# Nanobody design against a tail terminator protein

The target is the tail terminator protein of an unclassified Caudoviricetes virus, possibly a single domain of it.

Target sequence: MNPIEARNAMLDRFVEAWKPTGFQYRVENMKALDGQPAIPTGDSPWAKVTIRHEDGATTSLTGAHGVRRYEAVGYIIVQLFAPSGDANTKLYELADMLVSAFTKLTPHDCITYSRQRFQEKPGATGMAQVNFFTDFSYESER

Starting nanobody, numbered sequentially along the chain: QVQLVESGGGLVQPGRSLRLSCAASGYSVSEYLSAWYRQAPGKQRELVASIFLSGVPKYADSVKGRFTISRDNGKNTVYLQMNSLKPEDTAVYYCNVDGTGYWGQGTQVTVSS

Modelled complex:
Amino acid sequence: MNPIEARNAMLDRFVEAWKPTGFQYRVENMKALDGQPAIPTGDSPWAKVTIRHEDGATTSLTGAHGVRRYEAVGYIIVQLFAPSGDANTKLYELADMLVSAFTKLTPHDCITYSRQRFQEKPGATGMAQVNFFTDFSYESER
Amino acid sequence: QVQLVESGGGLVQPGRSLRLSCAASGYSVSEYLSAWYRQAPGKQRELVASIFLSGVPKYADSVKGRFTISRDNGKNTVYLQMNSLKPEDTAVYYCNVDGTGYWGQGTQVTVSS
Repeated sequence: MNPIEARNAMLDRFVEAWKPTGFQYRVENMKALDGQPAIPTGDSPWAKVTIRHEDGATTSLTGAHGVRRYEAVGYIIVQLFAPSGDANTKLYELADMLVSAFTKLTPHDCITYSRQRFQEKPGATGMAQVNFFTDFSYESER
Repeated sequence: QVQLVESGGGLVQPGRSLRLSCAASGYSVSEYLSAWYRQAPGKQRELVASIFLSGVPKYADSVKGRFTISRDNGKNTVYLQMNSLKPEDTAVYYCNVDGTGYWGQGTQVTVSS
């Protein structure tokens, strides 16, 4: 699995979970659409998704003529934003939904997710923030 | 500037087919989930079909087996092939770039005898 395929699979899992909410989201380092603010306006919840790869380690040799397999590792951050004033009720609902989405087993998924967790963050005036995290790993060849 | 232009709607008899097009500009359709929604008079807008970044399609139960979503990255266009149309498919059909709040203007589909 290459990084583009992995990114698309990770984003598809997030999007499948997020789409029923009807709320907006942004992906870090994706070109903003013209006429769209980088930060959504209004009083609706929204999310920013960031994928970070870290250094991997060789997990095994595939045994085929110098081809090596290694574990690509990293984490996904989903920054969740919602109007303040409900003691984070909406944000906890969204974070828990993402915990469920990334713990769900899929028979054909080539990516392993682990350590789903979330942490409250200082928000902007009128907006509260909770960050959701999951670690990921997948096999890559060199 | 981002634009989504729906076309291909019209008046057709039950059992006929239409192909809707959503021509996108200002972004690449391969980088976002694209979706078709529809809204009948007096009803809420409902999801009809989605095409994910990986190219995987998903459909509402009411249209499975009759409608097919696809995209052509070279033409930057998303399509909805609608076969075996029924009167209950009558609606304004909208294309949408998921997660951005951006919508096209819509195209009317009317299915009646």

All structures and binding effects described here are model predictions, and experiments might show something different.

## 1. S50K and T100H

Note on S50K with T100H: predicted binding goes down. The mutations place a long, positively charged side chain in the binder's CDR2 and an imidazole ring in its CDR3, each replacing a small hydroxyl-bearing residue. Neither the starting nanobody nor this candidate settles into a reliable position on the target, so no contact explains the decline. The starting sequence remains the working design.

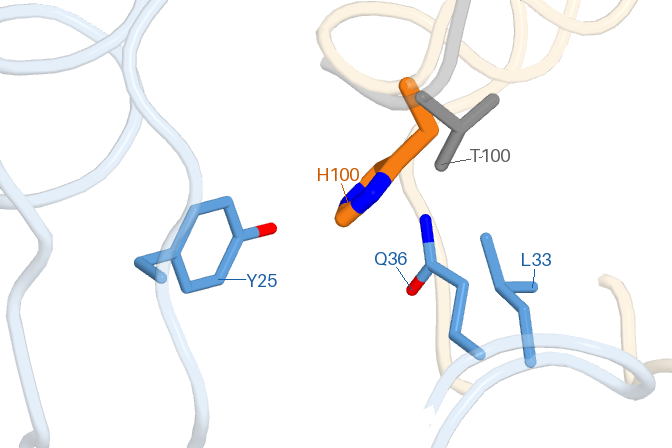
Binder mutation T100H near target Y25, L33 and Q36, with the old binder laid onto the new pose, the old side chain gray, the new one orange and target residues blue. The close-ups each come from a single predicted structure, whose polar contacts are dashed; only those that persist from model to model count as bonds in the text.

## 2. A35S and D98E

Should A35S and D98E be made, recognition of the target is expected to continue essentially unaltered. Both are conservative: the first adds a hydroxyl in CDR1, and the second lengthens an acidic CDR3 side chain by one methylene. The binder's placement is uncertain before and after, so the tie says little about what either position prefers. Neither mutation is kept.

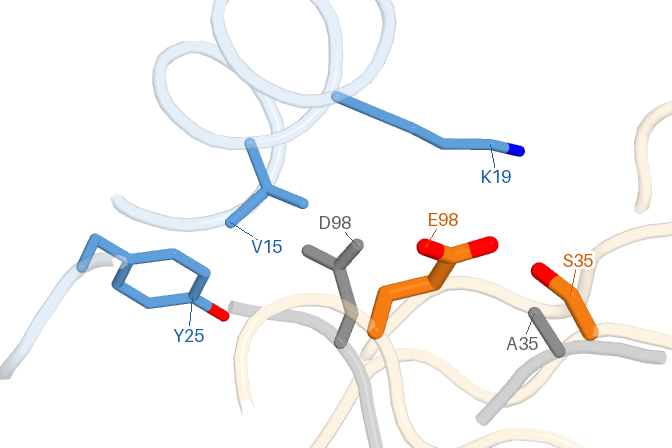
Binder mutations D98E and A35S, shown with target V15, K19 and Y25.

## 3. S54D and G101V

Under S54D and G101V, the interface with the target is predicted to become weaker. CDR2 gains a negative charge, and CDR3 trades a flexible glycine for a branched residue that restricts the backbone. Either could be costly, but with no dependable model of the complex the cause stays unresolved. The working design is unchanged.

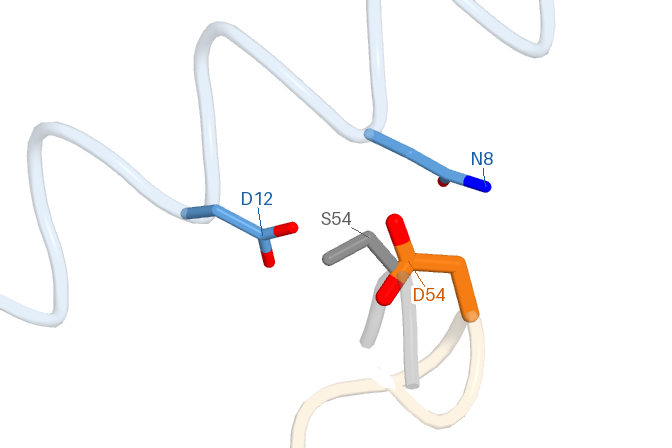
Binder mutation S54D, shown with target N8 and D12.

## 4. L53T and D98S

For the binder carrying L53T and D98S, the modelled association with the target is disfavored relative to the working design. The pair shortens a hydrophobic side chain in CDR2 and removes a carboxylate from CDR3. There is again no well-defined binding mode from which to read lost contacts, and both mutations are dropped.

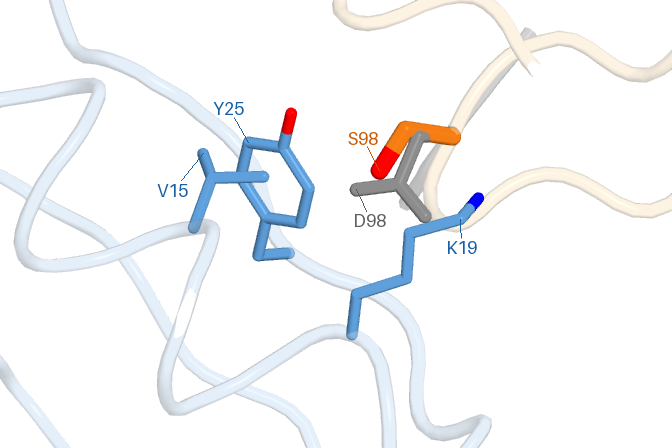
Binder mutation D98S, shown with target V15, K19 and Y25.

## 5. E31D and V56K

If you make E31D and V56K in this binder, predicted binding to the target goes up. The nanobody now adopts a well-defined position. In CDR2, binder K56 forms a salt bridge with E16 on a target helix, a pairing that valine cannot offer. In CDR1, the shortened acid D31 only grazes target R7 and M30.

The salt bridge is a plausible anchor, although the mutations arrive together and neither can take sole credit. Both are carried forward into the new working design.

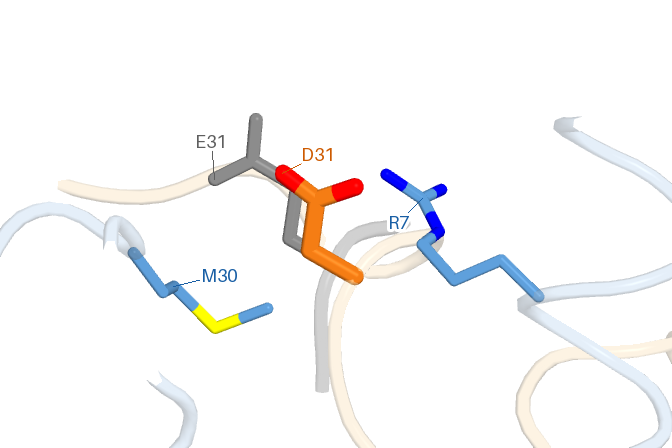
Binder mutation E31D, shown with target R7 and M30.

## 6. D98L and Y102F

D98L and Y102F, applied to this binder, yield a much looser predicted binder of the target. In the working design, binder D98 lies against target K19 and forms a salt bridge with it. Binder Y102, also in CDR3, rests on target L33 and hydrogen-bonds to the backbone of target D34.

Leucine has no charge to pair with lysine, and phenylalanine lacks the tyrosine hydroxyl. The candidate no longer has a reliable placement, plausibly because these polar links are removed, though the pair does not reveal each one's share. It is discarded.

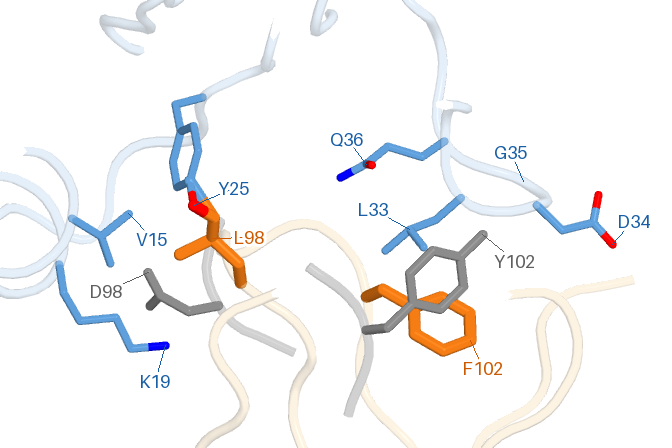
Binder mutations Y102F and D98L, shown with target V15, K19, Y25 and L33 through Q36.

## 7. D98E and G99Y

Note on D98E with G99Y: computed binding goes down sharply. Glutamate keeps the charge that binder D98 presents to target K19 but holds it farther from the backbone. Next door, binder G99 only brushes target Q24, Y25, R26 and Q36, and tyrosine introduces a large ring with a polar tip there.

The binding mode becomes uncertain. Changing both residues may disturb how CDR3 fits, but no new contacts are available to confirm this. The working design stands.

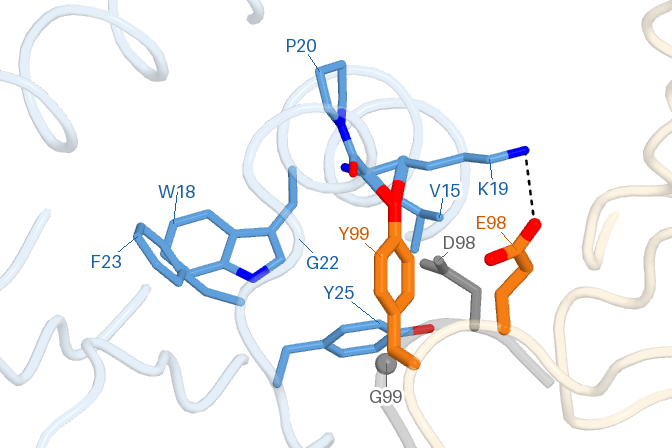
Binder mutations G99Y and D98E, shown with target V15, W18, K19, P20, G22, F23 and Y25.

## 8. D31Y and L53T

Should D31Y and L53T be made, recognition of the target is predicted to deteriorate greatly. Binder L53 sits against N8 and L11 of the target helix, while its backbone hydrogen-bonds to target D12. Threonine offers less nonpolar surface for that packing. D31Y, meanwhile, replaces a small acid near the positive target R7 with a bulky, neutral ring.

Either change could account for the loss of a defined pose, and their effects cannot be separated. Neither is retained.

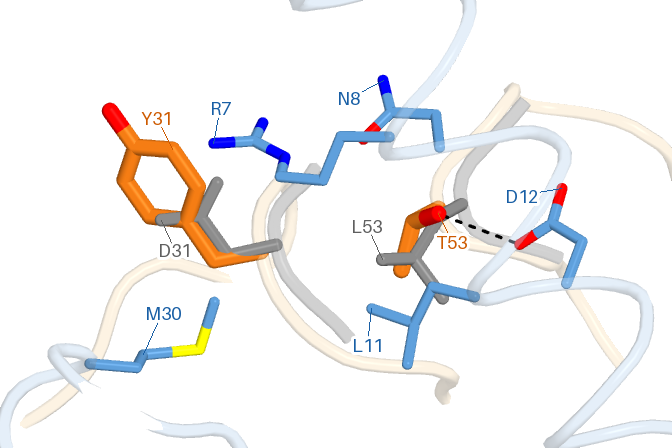
Binder mutations L53T and D31Y, shown with target R7, N8, L11, D12 and M30.

## 9. D98E

Under D98E alone, the modelled interface with the target becomes weaker. The working design pairs binder D98 with target K19, whereas the glutamate variant has no reliable placement. Since the charge is preserved, side-chain length appears to matter in this binding mode.

The tie in candidate 2 is compatible with this, because that background had no settled interface to disrupt. The steeper fall in candidate 7 suggests that G99Y added a cost of its own. D98 stays.

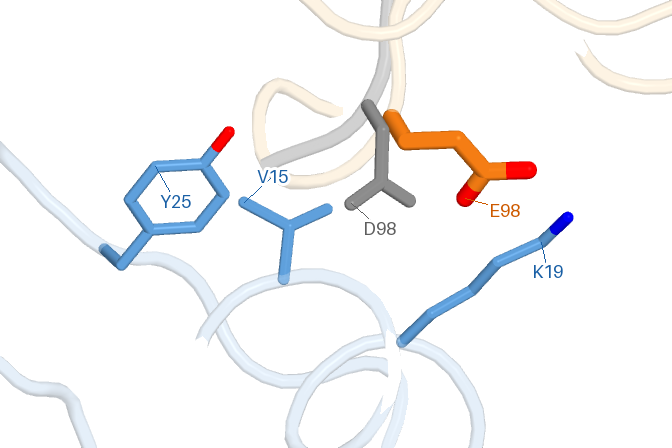
Binder mutation D98E, shown with target V15, K19 and Y25.

## 10. D98L

For the binder carrying D98L alone, the predicted association with the target is strongly disfavored relative to the working design. Leucine branches at the same point as aspartate but cannot form the salt bridge to target K19, and the defined pose disappears.

This mutation is therefore enough to produce a large decline like that of candidate 6, which leaves the effect of Y102F unknown. The milder penalty for glutamate suggests that the position needs a negative charge first and the right reach second. Aspartate is retained.

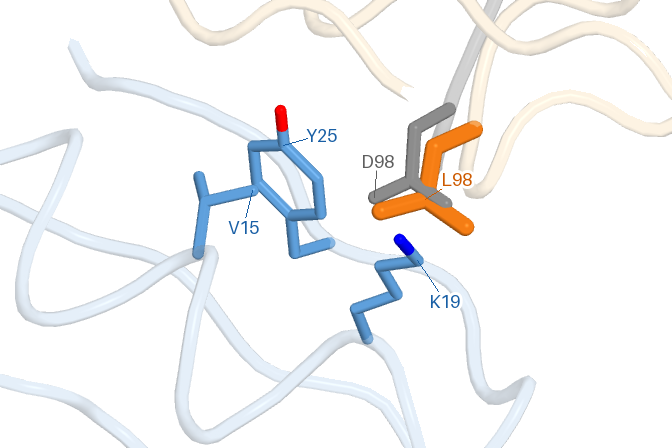
Binder mutation D98L, shown with target V15, K19 and Y25.

## 11. N96A

If you make N96A in this binder, computed binding to the target goes down. Binder N96, at the base of CDR3, has only glancing contact with target K19, yet the alanine variant cannot be placed reliably. So slight a contact does not explain the result. The amide may help shape the loop that presents binder D98, but this is conjecture. N96 is kept.

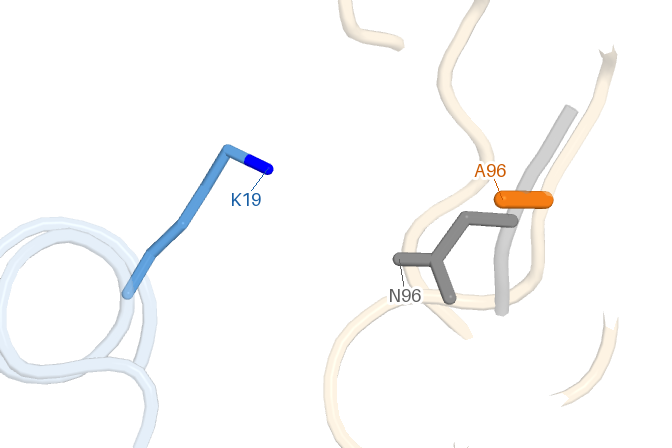
Binder mutation N96A, shown with target K19.

## 12. G99F and T100S

G99F and T100S, applied to this binder, yield a tighter predicted binder of the target. Where binder G99 merely skimmed the surface, F99 packs against target K19, whose long aliphatic stem suits an aromatic ring. Binder T100 had rested on target L33 and made a backbone hydrogen bond to target Q36, while S100 retains only a light touch on that leucine.

The surrounding interface rearranges. Binder V2 gains a backbone hydrogen bond to target D34, binder V97 meets target L33, and binder D98 hydrogen-bonds to Y25 on a target strand. In exchange, binder L33, Y37 and L47 lose their contacts with target K19.

Position 99 can evidently hold a ring, so bulk alone does not explain candidate 7, which differed in both the ring's hydroxyl and its neighbors. The gain belongs to the pair, and both mutations enter the working design.

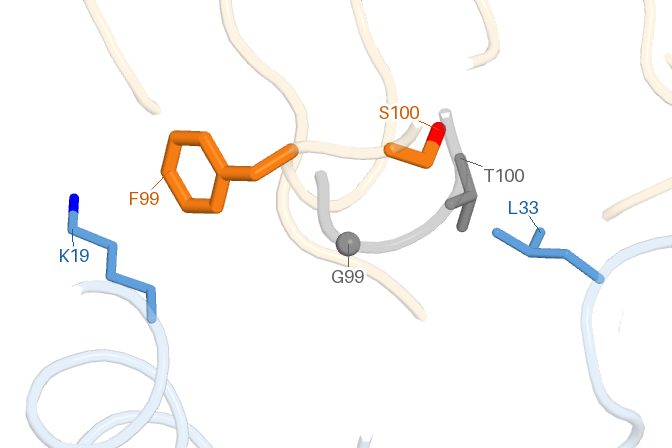
Binder mutations G99F and T100S near target K19 and L33, with the old binder laid onto the new pose.

## 13. Y27D and Y32F

Note on Y27D with Y32F: predicted binding goes down steeply. Both CDR1 tyrosines engage a target loop. Binder Y27 lies on target L33, and binder Y32 packs against target M30 and L33 while hydrogen-bonding to the backbone of target K31.

Aspartate puts a charge where a ring met a hydrophobic side chain, and phenylalanine gives up the hydroxyl available for hydrogen bonding. Either loss could explain why the pose is no longer dependable. Both tyrosines remain in the working design.

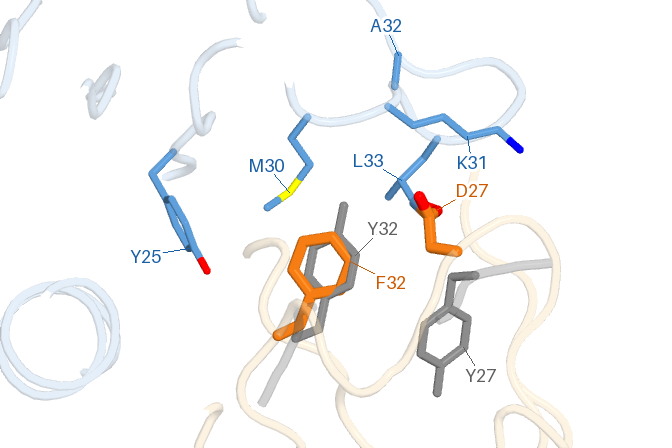
Binder mutations Y32F and Y27D, shown with target Y25 and M30 through L33.

## 14. L33V

Should L33V be made in the binder's CDR1, recognition of the target is expected to improve. Leucine and valine both pack against V15 on the target helix, so the contact partner does not explain the gain. The shorter, beta-branched side chain may fit the space better or steady the local backbone while preserving the hydrophobic contact. V33 is carried forward.

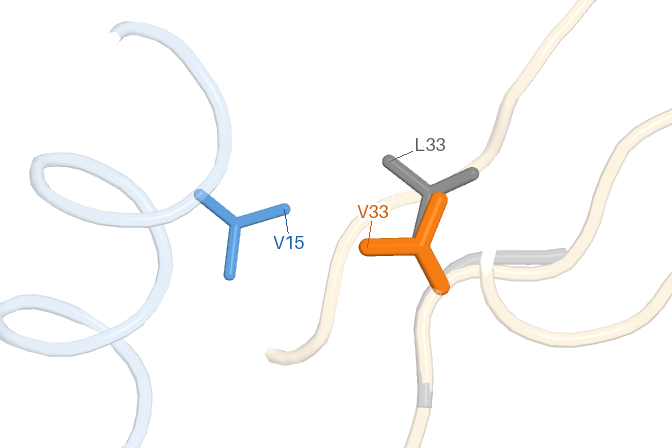
Binder mutation L33V, shown with target V15.

## 15. V97R and G101D

Under V97R and G101D, the interface with the target is predicted to become stronger. Binder R97 keeps the packing that valine made against target L33 and adds a hydrogen bond to the backbone of target K31. Arginine suits this site because its stem is nonpolar and its tip can donate to a backbone carbonyl. Binder D101 lightly touches target Q24, where glycine had no persistent contact.

Nearby, binder V2 gains packing on target K31 and a backbone-to-backbone hydrogen bond with target D34, and the backbone of binder G26 bonds to target K31. Binder Q1 and Y102 lose hydrogen bonds to target D34, and binder Y32 leaves target L33. The net effect may be a better hold on this loop, though neither mutation is tested alone. Both join the working design.

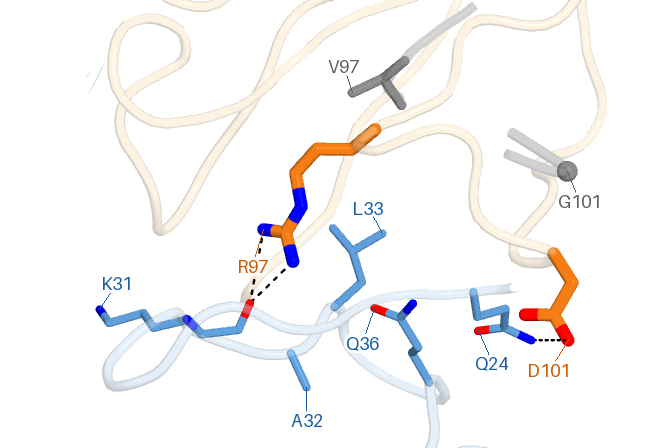
Binder mutations V97R and G101D, shown with target Q24, K31, A32, L33 and Q36.

## 16. K56S

For the binder carrying K56S, the computed association with the target is disfavored relative to the working design. Short, neutral serine cannot maintain the salt bridge between binder K56 and target E16, and it finds no lasting contact of its own. Binder K58 also stops packing against that glutamate. This single mutation supports the value of a long, positive side chain at position 56, and lysine is retained.

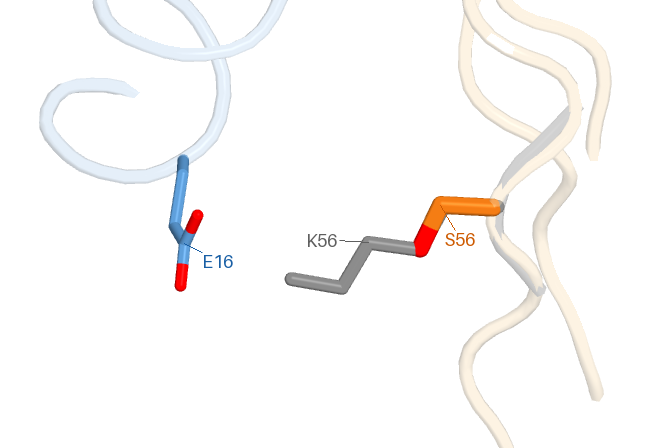
Binder mutation K56S, shown with target E16.

## 17. Y32R and Y102W

If you make Y32R and Y102W in this binder, predicted binding to the target goes down by a large margin. Binder R32 still contacts target M30 and reaches target V27, but it loses the tyrosine's hydrogen bond to the backbone of target K31. Binder G26 loses its bond to K31 as well.

Binder W102 extends the packing at its position from target L33 to G35 and Q36, and hydrogen-bonds to the backbone of target D34. Binder L4, R97 and S100 also gain contacts, with target L33, M30 and Q36 respectively. Broader contact thus does not ensure a better design. The links to target K31 may matter more than the additions, but the cost cannot be assigned to either mutation. Both are rejected.

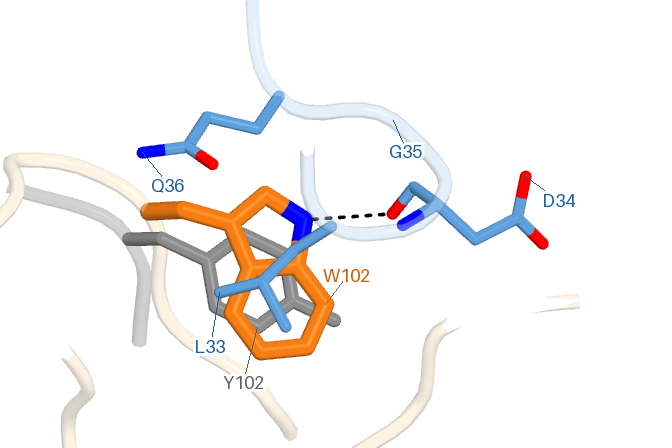
Binder mutation Y102W, shown with target L33, D34, G35 and Q36.

## Final design

The best design overall is candidate 15, which carries E31D, L33V, V56K, V97R, G99F, T100S and G101D. It is predicted to bind far better than the starting nanobody, and its interface is modelled with confidence.

Final sequence: QVQLVESGGGLVQPGRSLRLSCAASGYSVSDYVSAWYRQAPGKQRELVASIFLSGKPKYADSVKGRFTISRDNGKNTVYLQMNSLKPEDTAVYYCNRDFSDYWGQGTQVTVSS

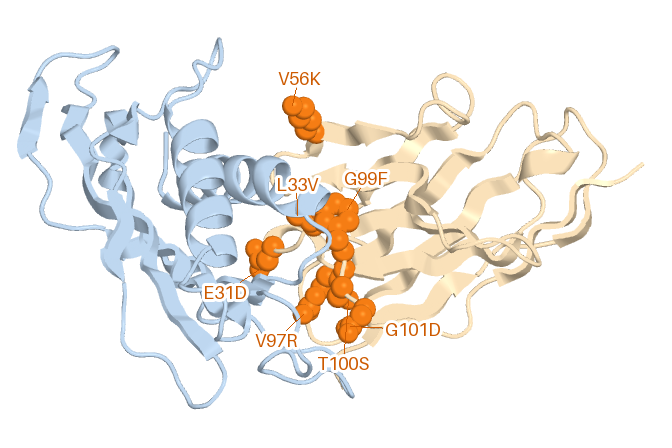
The whole final complex, with the target pale blue, the binder pale orange and side chains that differ from the start as orange spheres.

## What the predictions favor

Along the target's helical surface, the predictions favor complementary charges around a hydrophobic center. Binder D31 forms a salt bridge with target R7, and binder K56 and K58 pair with target E16. Between them, binder L53 covers target N8 and L11, binder S54 hydrogen-bonds to target D12, and binder F52 lies across target D12, V15 and E16. Target V15 also receives the compact binder V33, preferred over leucine, and the ring of binder F99, which rests on target K19 too.

On the target loop from M30 to D34, the models favor nonpolar packing combined with hydrogen bonds to the backbone. Binder V2, Y27, R97 and Y102 surround target L33. Binder Y32 and R97 bond to the backbone of target K31, while the main chain of binder V2 pairs with that of target D34. Between helix and loop, binder position 98 is best served by aspartate, which in the final complex packs against target Y25 and hydrogen-bonds to it.

The clearest changes to avoid, each predicted to weaken binding on its own, are lengthening or neutralizing binder D98, trimming N96 to alanine and replacing K56 with serine. Substitutions at binder Y27, Y32, L53 and Y102 also warrant caution, although the evidence against them comes only from paired mutations.